# A nanobody against a death-on-curing family toxin

The starting design is a nanobody (VHH) with no reliably predicted position on its target, a death-on-curing family toxin from a type II toxin-antitoxin system of Companilactobacillus. All structures and changes in binding described here come from computation, and none has been checked by experiment.

Target: MTKNIKYLSAKEIAIINLGIVGDRHRIKFPNKLEIVETIPKSDFFGKEMYDTIAKKAGILFIKLINLHCFDDGNKRTALISLDMFLDRNGFIINLSESELAEFAIRIAKTDERNLSYDEIYRYIEKNIIYKTFS

Starting design: QVQLVESGGGLVQAGGSLRLSCAASGSISNIIMMGWYRQAPGKQRELVAVIISRTAKTYADSVEGRSTISSDNAKNTVYLQLSSLKPEDTAVYYCNAYVPSEEDPSDIEEYWGQGTQVTVSS

Structure prediction before any mutation:
């Protein structure tokens, strides 16, 4: 049930970084930013690799933190991109700013080989709520 | 087509305050980012403050602590409250918005207002 997902483009993510760092905005690795755009959509032989909103949000967030696409503001760009992705798909993350910052720092300080991706996805899943009541 | 209309500029004494407004109208579906840039005579245009999505806010160092950006999402309007104004805040202030295209939402269109003059006298 991942139809009609509204993804962030590399251009949108770059605009977010521009908004965060202003004149210090610079795409350090354009090819890595393209990977960030495409990885939440990834599939093998017609089966999605990230088949829930939480998994799609999670891999977007992890890769923005770890690939260092920009000269500056990579963690803050990841946080705002996570929020925008969830919001555009009808969700709010129910975590305080300090909890979100700690989450980003833990991912950034963990060697990617040692990350538990499934734990990160479950953490997001546990902490998102629908934003509309009608 | 999207139109941005600024208001609230004018002449103010140093130490005073101003509130700028920018209303977006036209074919708007989801504004990604709205905010304010300024350009003083002989200087490059610089970011002042932006709001991304509904909650994330960024301020230039030169106005941090003296400015507040806010939004009224029902009216597609962004406000910039400037306080403790200094002569160096004198500039044309431009509203800016990034909006997904109606025909292709992956295509992002950039819009600018005509600008509003802020003049701070000493």
């Amino acid at each position: 049930m991942t139809k009609n997902i509204k993804y962030l483009s590399a251009k949108e993510i770059a605009i977010i970084n521009l908004g965060i760092v202003g004149d210090r905005h610079r795409i350090k690795f354009p090819n890595k930013l393209e990977i960030v755009e495409t990885i939440p959509k990834s599939d093998f032989f017609g089966k999605e690799m990230y088949d829930t909103i939480a998994k799609k949000a999670g891999i977007l967030f992890i890769k923005l933190i770890n690939l260092h696409c920009f000269d500056d503001g990579n963690k803050r760009t990841a946080l705002i991109s996570l929020d925008m992705f969830l919001d555009r798909n009808g969700f709010i993350i129910n975590l305080s700013e300090s909890e979100l910052a700690e989450f980003a720092i833990r991912i950034a300080k963990t060697d990617e080989r040692n990350l538990s991706y499934d734990e990160i996805y479950r953490y997001i899943e546990k902490n998102i709520i629908y934003k509309t009541f009608s | 087509q999207v139109q941005l209309v600024e208001s609230g500029g004018g002449l103010v004494q140093a130490g005073g305050s101003l509130r700028l407004s920018c209303a977006a109208s036209g074919s708007i579906s989801n504004i990604i980012m709205m905010g304010w840039y300024r350009q003083a005579p002989g200087k490059q245009r610089e970011l002042v403050a932006v709001i991304i999505s509904r909650t994330a806010k960024t301020y230039a160092d030169s106005v941090e602590g003296r400015s507040t950006i806010s939004s009224d999402n029902a009216k597609n309007t962004v406000y910039l409250q400037l306080s403790s104004l200094k002569p160096e805040d004198t500039a044309v202030y431009y509203c800016n918005a990034y909006v997904p295209s109606e025909e292709d939402p992956s295509d992002i269109e950039e819009y600018w207002g005509q600008g509003t003059q802020v003049t701070v006298s000493s």

Residues are numbered sequentially along each chain, not by an antibody scheme. Each variant is built on and compared with the reference, the best design so far.

## 1. T58->D

This mutation puts a negative charge in CDR2, replacing a threonine with no assignable contacts. The variant ranks worse and is dropped. Its placement is also uncertain, so contacts offer no explanation.

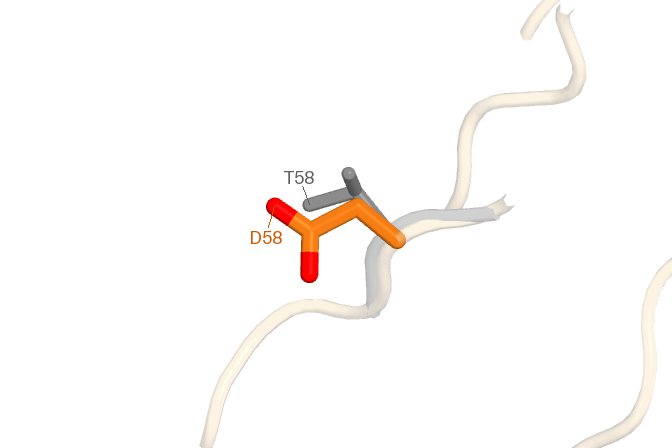
T58->D, with the old binder overlaid on the new pose, the old side chain gray and the new orange; target residues, blue in close-ups, are too distant to appear. In every panel, a dashed line is a polar contact in that particular model; the text follows the consensus of the predictions, so the two can differ.

## 2. Y98->S

In CDR3, a tyrosine with no established partner shrinks to serine. The change is predicted to be deleterious, and tyrosine stays. The ring may supply useful surface, but neither pose is reliable enough to tell.

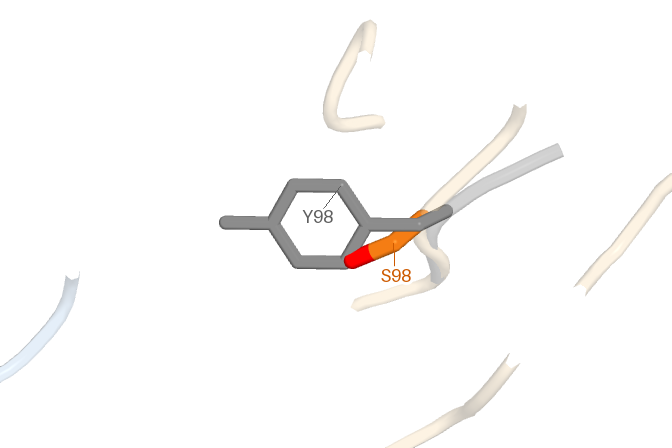
Y98->S, with the old binder overlaid on the new pose and no target residue near enough to draw.

## 3. M33->Y

A flexible CDR1 methionine, its contacts undefined, becomes a bulkier aromatic residue. This is expected to hurt and is not kept. The binder still lacks a settled position, leaving the cause open.

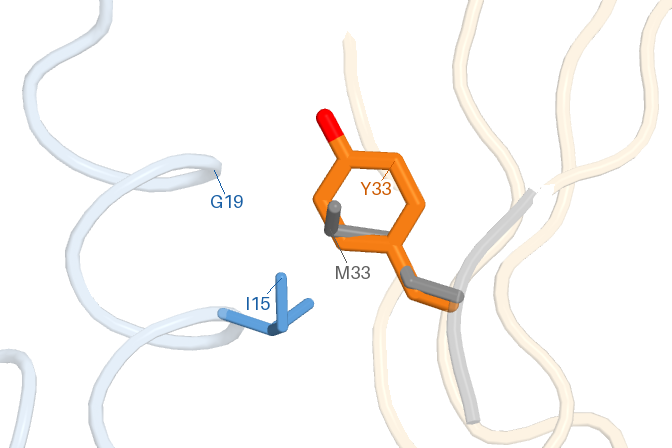
M33->Y beside target I15 and G19.

## 4. I52->L

Leucine moves the side-chain branch of a CDR2 isoleucine whose partners are unresolved. The variant ranks worse, with no dependable pose to show why, and isoleucine remains.

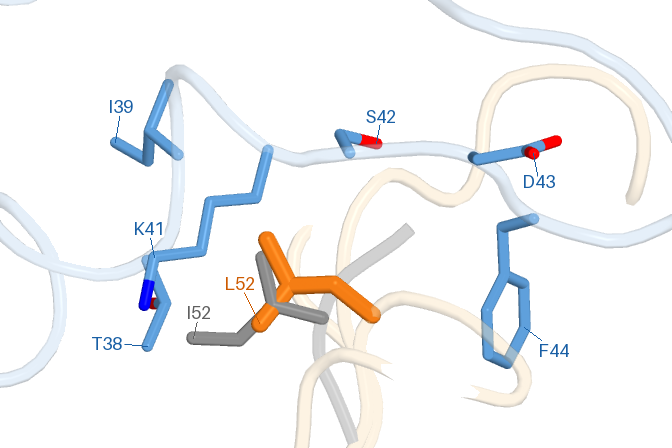
I52->L near target T38, I39 and K41 to F44, with the old binder overlaid on the new pose.

## 5. S53->H

A small CDR2 serine without defined contacts gives way to histidine. The variant ranks better and becomes the reference. The binder now has a credible pose, with H53 hydrogen-bonding to target D83 and resting against D83, M84 and D87. The imidazole probably suits this acidic helix because it combines a hydrogen-bond donor with a flat packing surface.

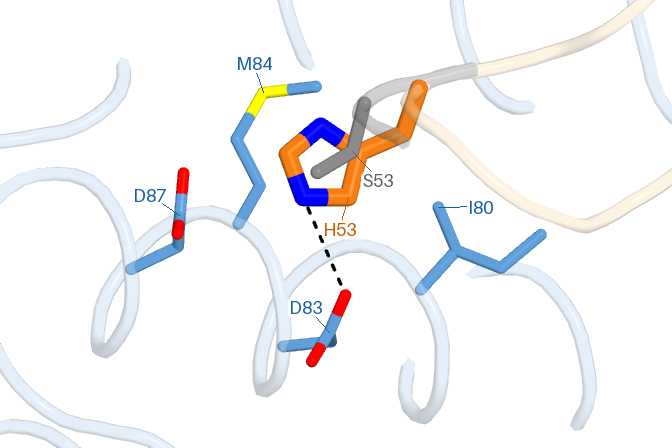
S53->H among target I80, D83, M84 and D87.

## 6. T58->Y

In the new reference, T58 lies against target G19 and hydrogen-bonds to its backbone. Substituting tyrosine makes the modelled interaction weaker, so threonine is retained. The pose becomes uncertain, perhaps because the ring cannot fit so close to the target's main chain.

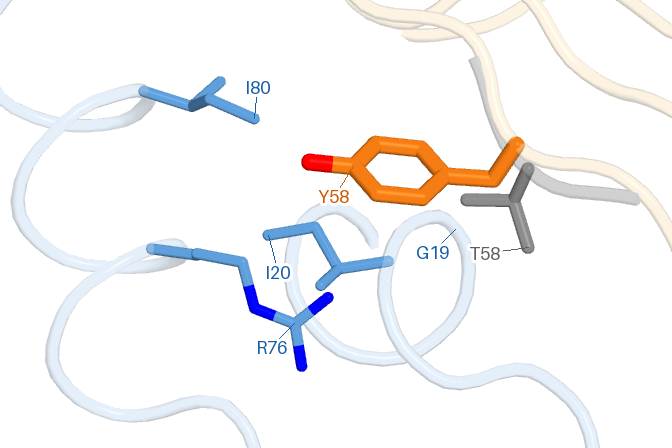
T58->Y with target G19, I20, R76 and I80.

## 7. V50->W/H53->V/I108->F

In CDR2, V50 touches target G19 and H53 engages target D83, M84 and D87, while I108 in CDR3 meets target K11 and I15. The triple variant ranks far worse and is discarded. It has no trustworthy pose. Crowding by the aromatic rings or loss of the histidine could be responsible.

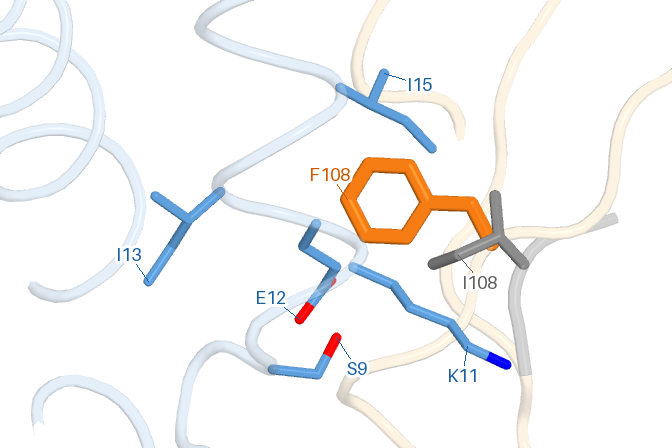
I108->F near target K11, E12 and I15, with the variant overlaid on the reference pose.

## 8. M33->L/T58->N/S106->H

M33 covers target I15, L18 and G19, T58 bonds to the G19 backbone, and S106 in CDR3 grazes target S9 and K11. Together the mutations are predicted to be deleterious, and none is kept. N58 preserves the hydrogen bond, H106 stays peripheral and binder I52 gains target I80, but L33 no longer reaches L18. That lost packing may matter, though it is not tested alone.

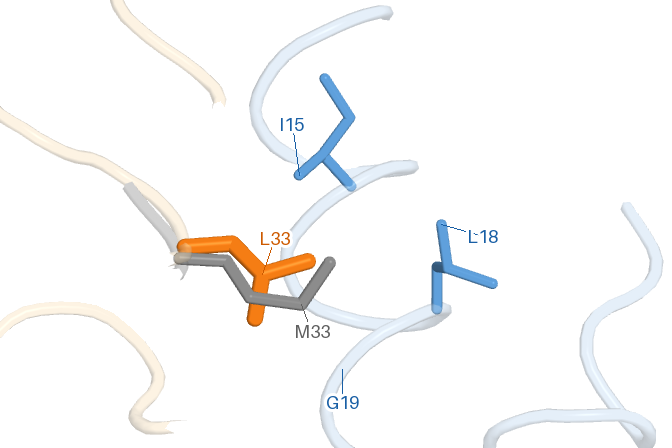
M33->L facing target I15, L18 and G19.

## 9. I52->S/R54->M/Y98->H

I52 nestles against target I16, G19 and I20, its CDR2 neighbour R54 forms a salt bridge with target D87, and Y98 leans on target I15. The modelled interaction gets much weaker, and the reference stands. The variant cannot be placed reliably, plausibly because it gives up hydrophobic surface and a charge pair at once.

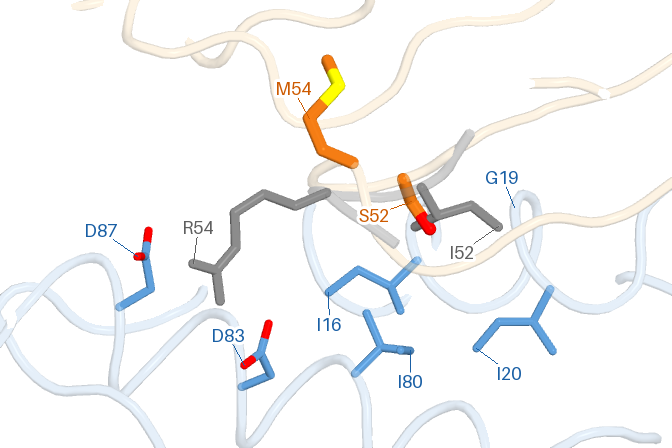
I52->S/R54->M with target I16, G19, I20, I80, D83 and D87.

## 10. S106->L

Leucine replaces the serine that skims target S9 and K11. The mutation is expected to hurt and is set aside. L106 makes the same marginal contacts, so it probably leaves a greasy side chain exposed at a polar edge.

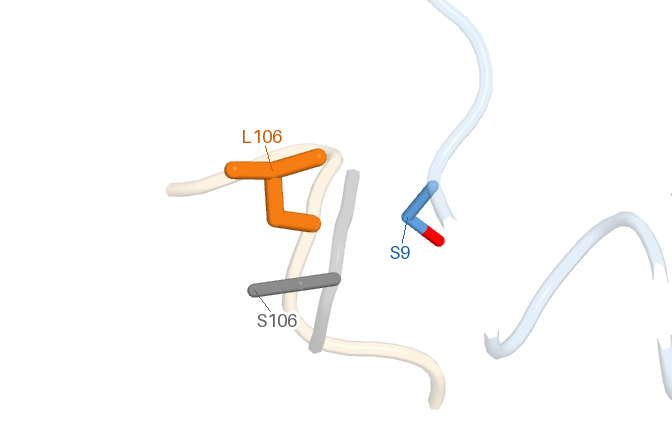
S106->L beside target S9.

## 11. I108->R

A long cationic side chain replaces the isoleucine lying against target K11 and I15. This variant ranks far worse and is abandoned. The pose is no longer well defined, and both extra length and repulsion from K11 are plausible causes.

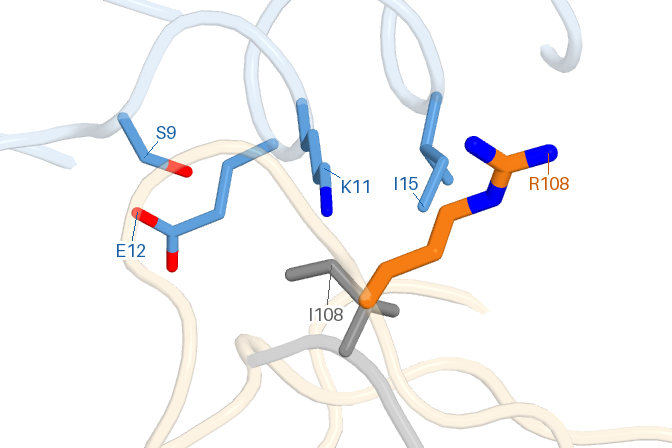
I108->R near target S9, K11, E12 and I15, with the variant overlaid on the reference pose.

## 12. I52->L/Y98->V/P105->H

I52 contacts target I16, G19 and I20, Y98 contacts target I15, and the backbone of P105 in CDR3 hydrogen-bonds to target S9. The combination is predicted to be neutral, leaving the reference unchanged.

L52 loses I20, H105 loses the S9 bond, and binder M33 and A56 shed some packing. However, V98 still touches I15, binder D107 gains a salt bridge to target K11, and H53 switches its hydrogen bond to target D87. Gains and losses may cancel.

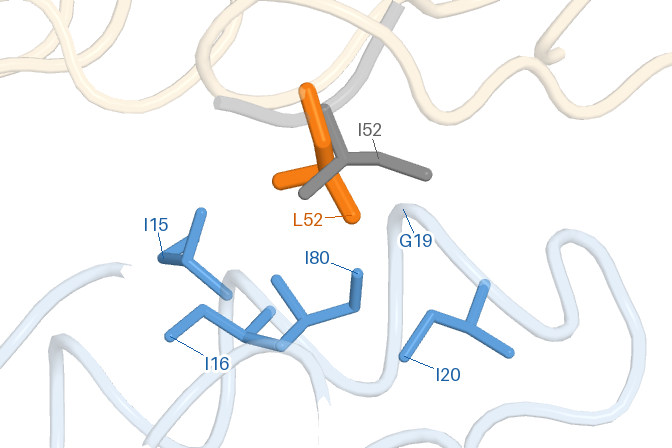
I52->L among target I15, I16, G19, I20 and I80.

## 13. A56->V/S106->R/I108->V

A56 in CDR2 touches target I80, S106 brushes target S9 and K11, and I108 sits against target K11 and I15. The variant ranks far better, and all three mutations carry forward.

V56 presents a larger nonpolar group to I80, R106 just reaches target E37, and V108 now lies against target K11 and E12. Elsewhere, binder I52 gains contact with I80 and binder D107 forms a salt bridge with K11. Both loops may seat more snugly, but no single mutation can take the credit.

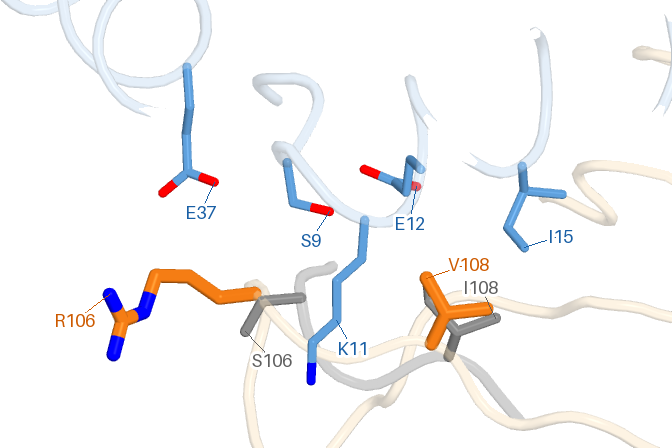
S106->R/I108->V with target S9, K11, E12, I15 and E37.

## 14. T55->K

Lysine replaces a CDR2 threonine that scarcely reaches target D83. The modelled interaction gets stronger, making this the reference. K55 forms a salt bridge with D83, suggesting that its length and positive charge suit the acidic patch.

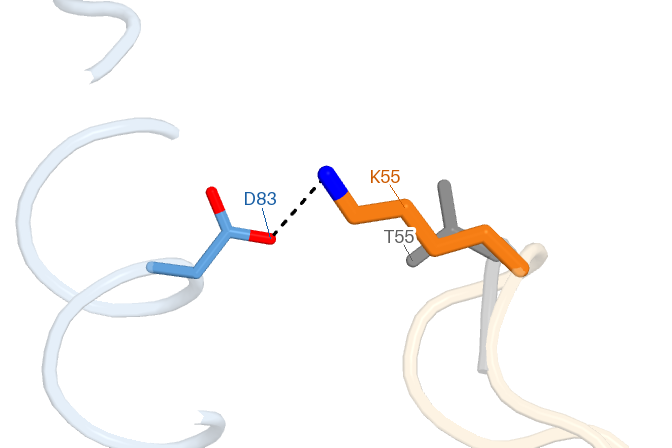
T55->K beside target D83.

## 15. I52->N/H53->D/K55->F

I52 spans target I16, G19, I20 and I80, H53 rests on target D83, M84 and D87, and K55 pairs with D83. Replacing all three is predicted to be strongly deleterious, and the reference holds. N52 only grazes I80, while D53 and F55 make no persistent contact. Binder R54 gains salt bridges to both target aspartates, apparently too little to offset the lost contacts and an added acid near an acidic surface.

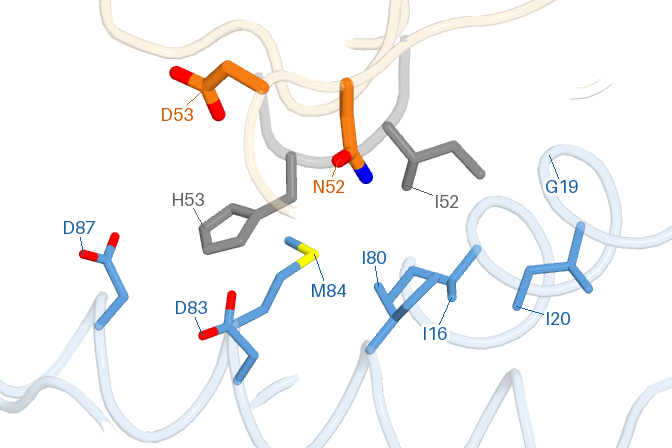
I52->N/H53->D with target I16, G19, I20, I80, D83, M84 and D87.

## What this target wants from a binder

The best design is variant 14, which carries S53->H/T55->K/A56->V/S106->R/I108->V. It ranks far better than the start and has a confidently predicted interface.

Final design: QVQLVESGGGLVQAGGSLRLSCAASGSISNIIMMGWYRQAPGKQRELVAVIIHRKVKTYADSVEGRSTISSDNAKNTVYLQLSSLKPEDTAVYYCNAYVPSEEDPRDVEEYWGQGTQVTVSS

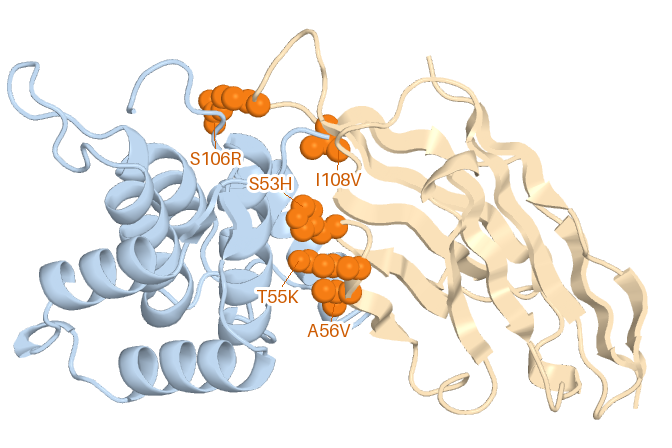
The final complex, with the target pale blue, the binder pale orange and side chains that differ from the start as orange spheres.

The predictions favor nonpolar cover for the helical surface formed by target I15, I16, L18, G19, I20 and I80. Binder I32, M33, V50, I52, V56 and Y98 supply it, while the compact T58 hydrogen-bonds to the G19 backbone.

Around this core, they favor complementary polar groups. Binder H53 and K55 face the target's acidic D83 helix, and each is supported by a single-mutation variant. In the final model, binder R106 and D107 form salt bridges with target E37 and K11, respectively, and the small nonpolar P100 and V108 lie against target E12.

The predictions disfavor arginine at binder position 108, leucine at 106, aspartate or tyrosine at 58, tyrosine at 33 and serine at 98. Polar replacements for I52 also look unpromising, although they are tested only alongside other mutations.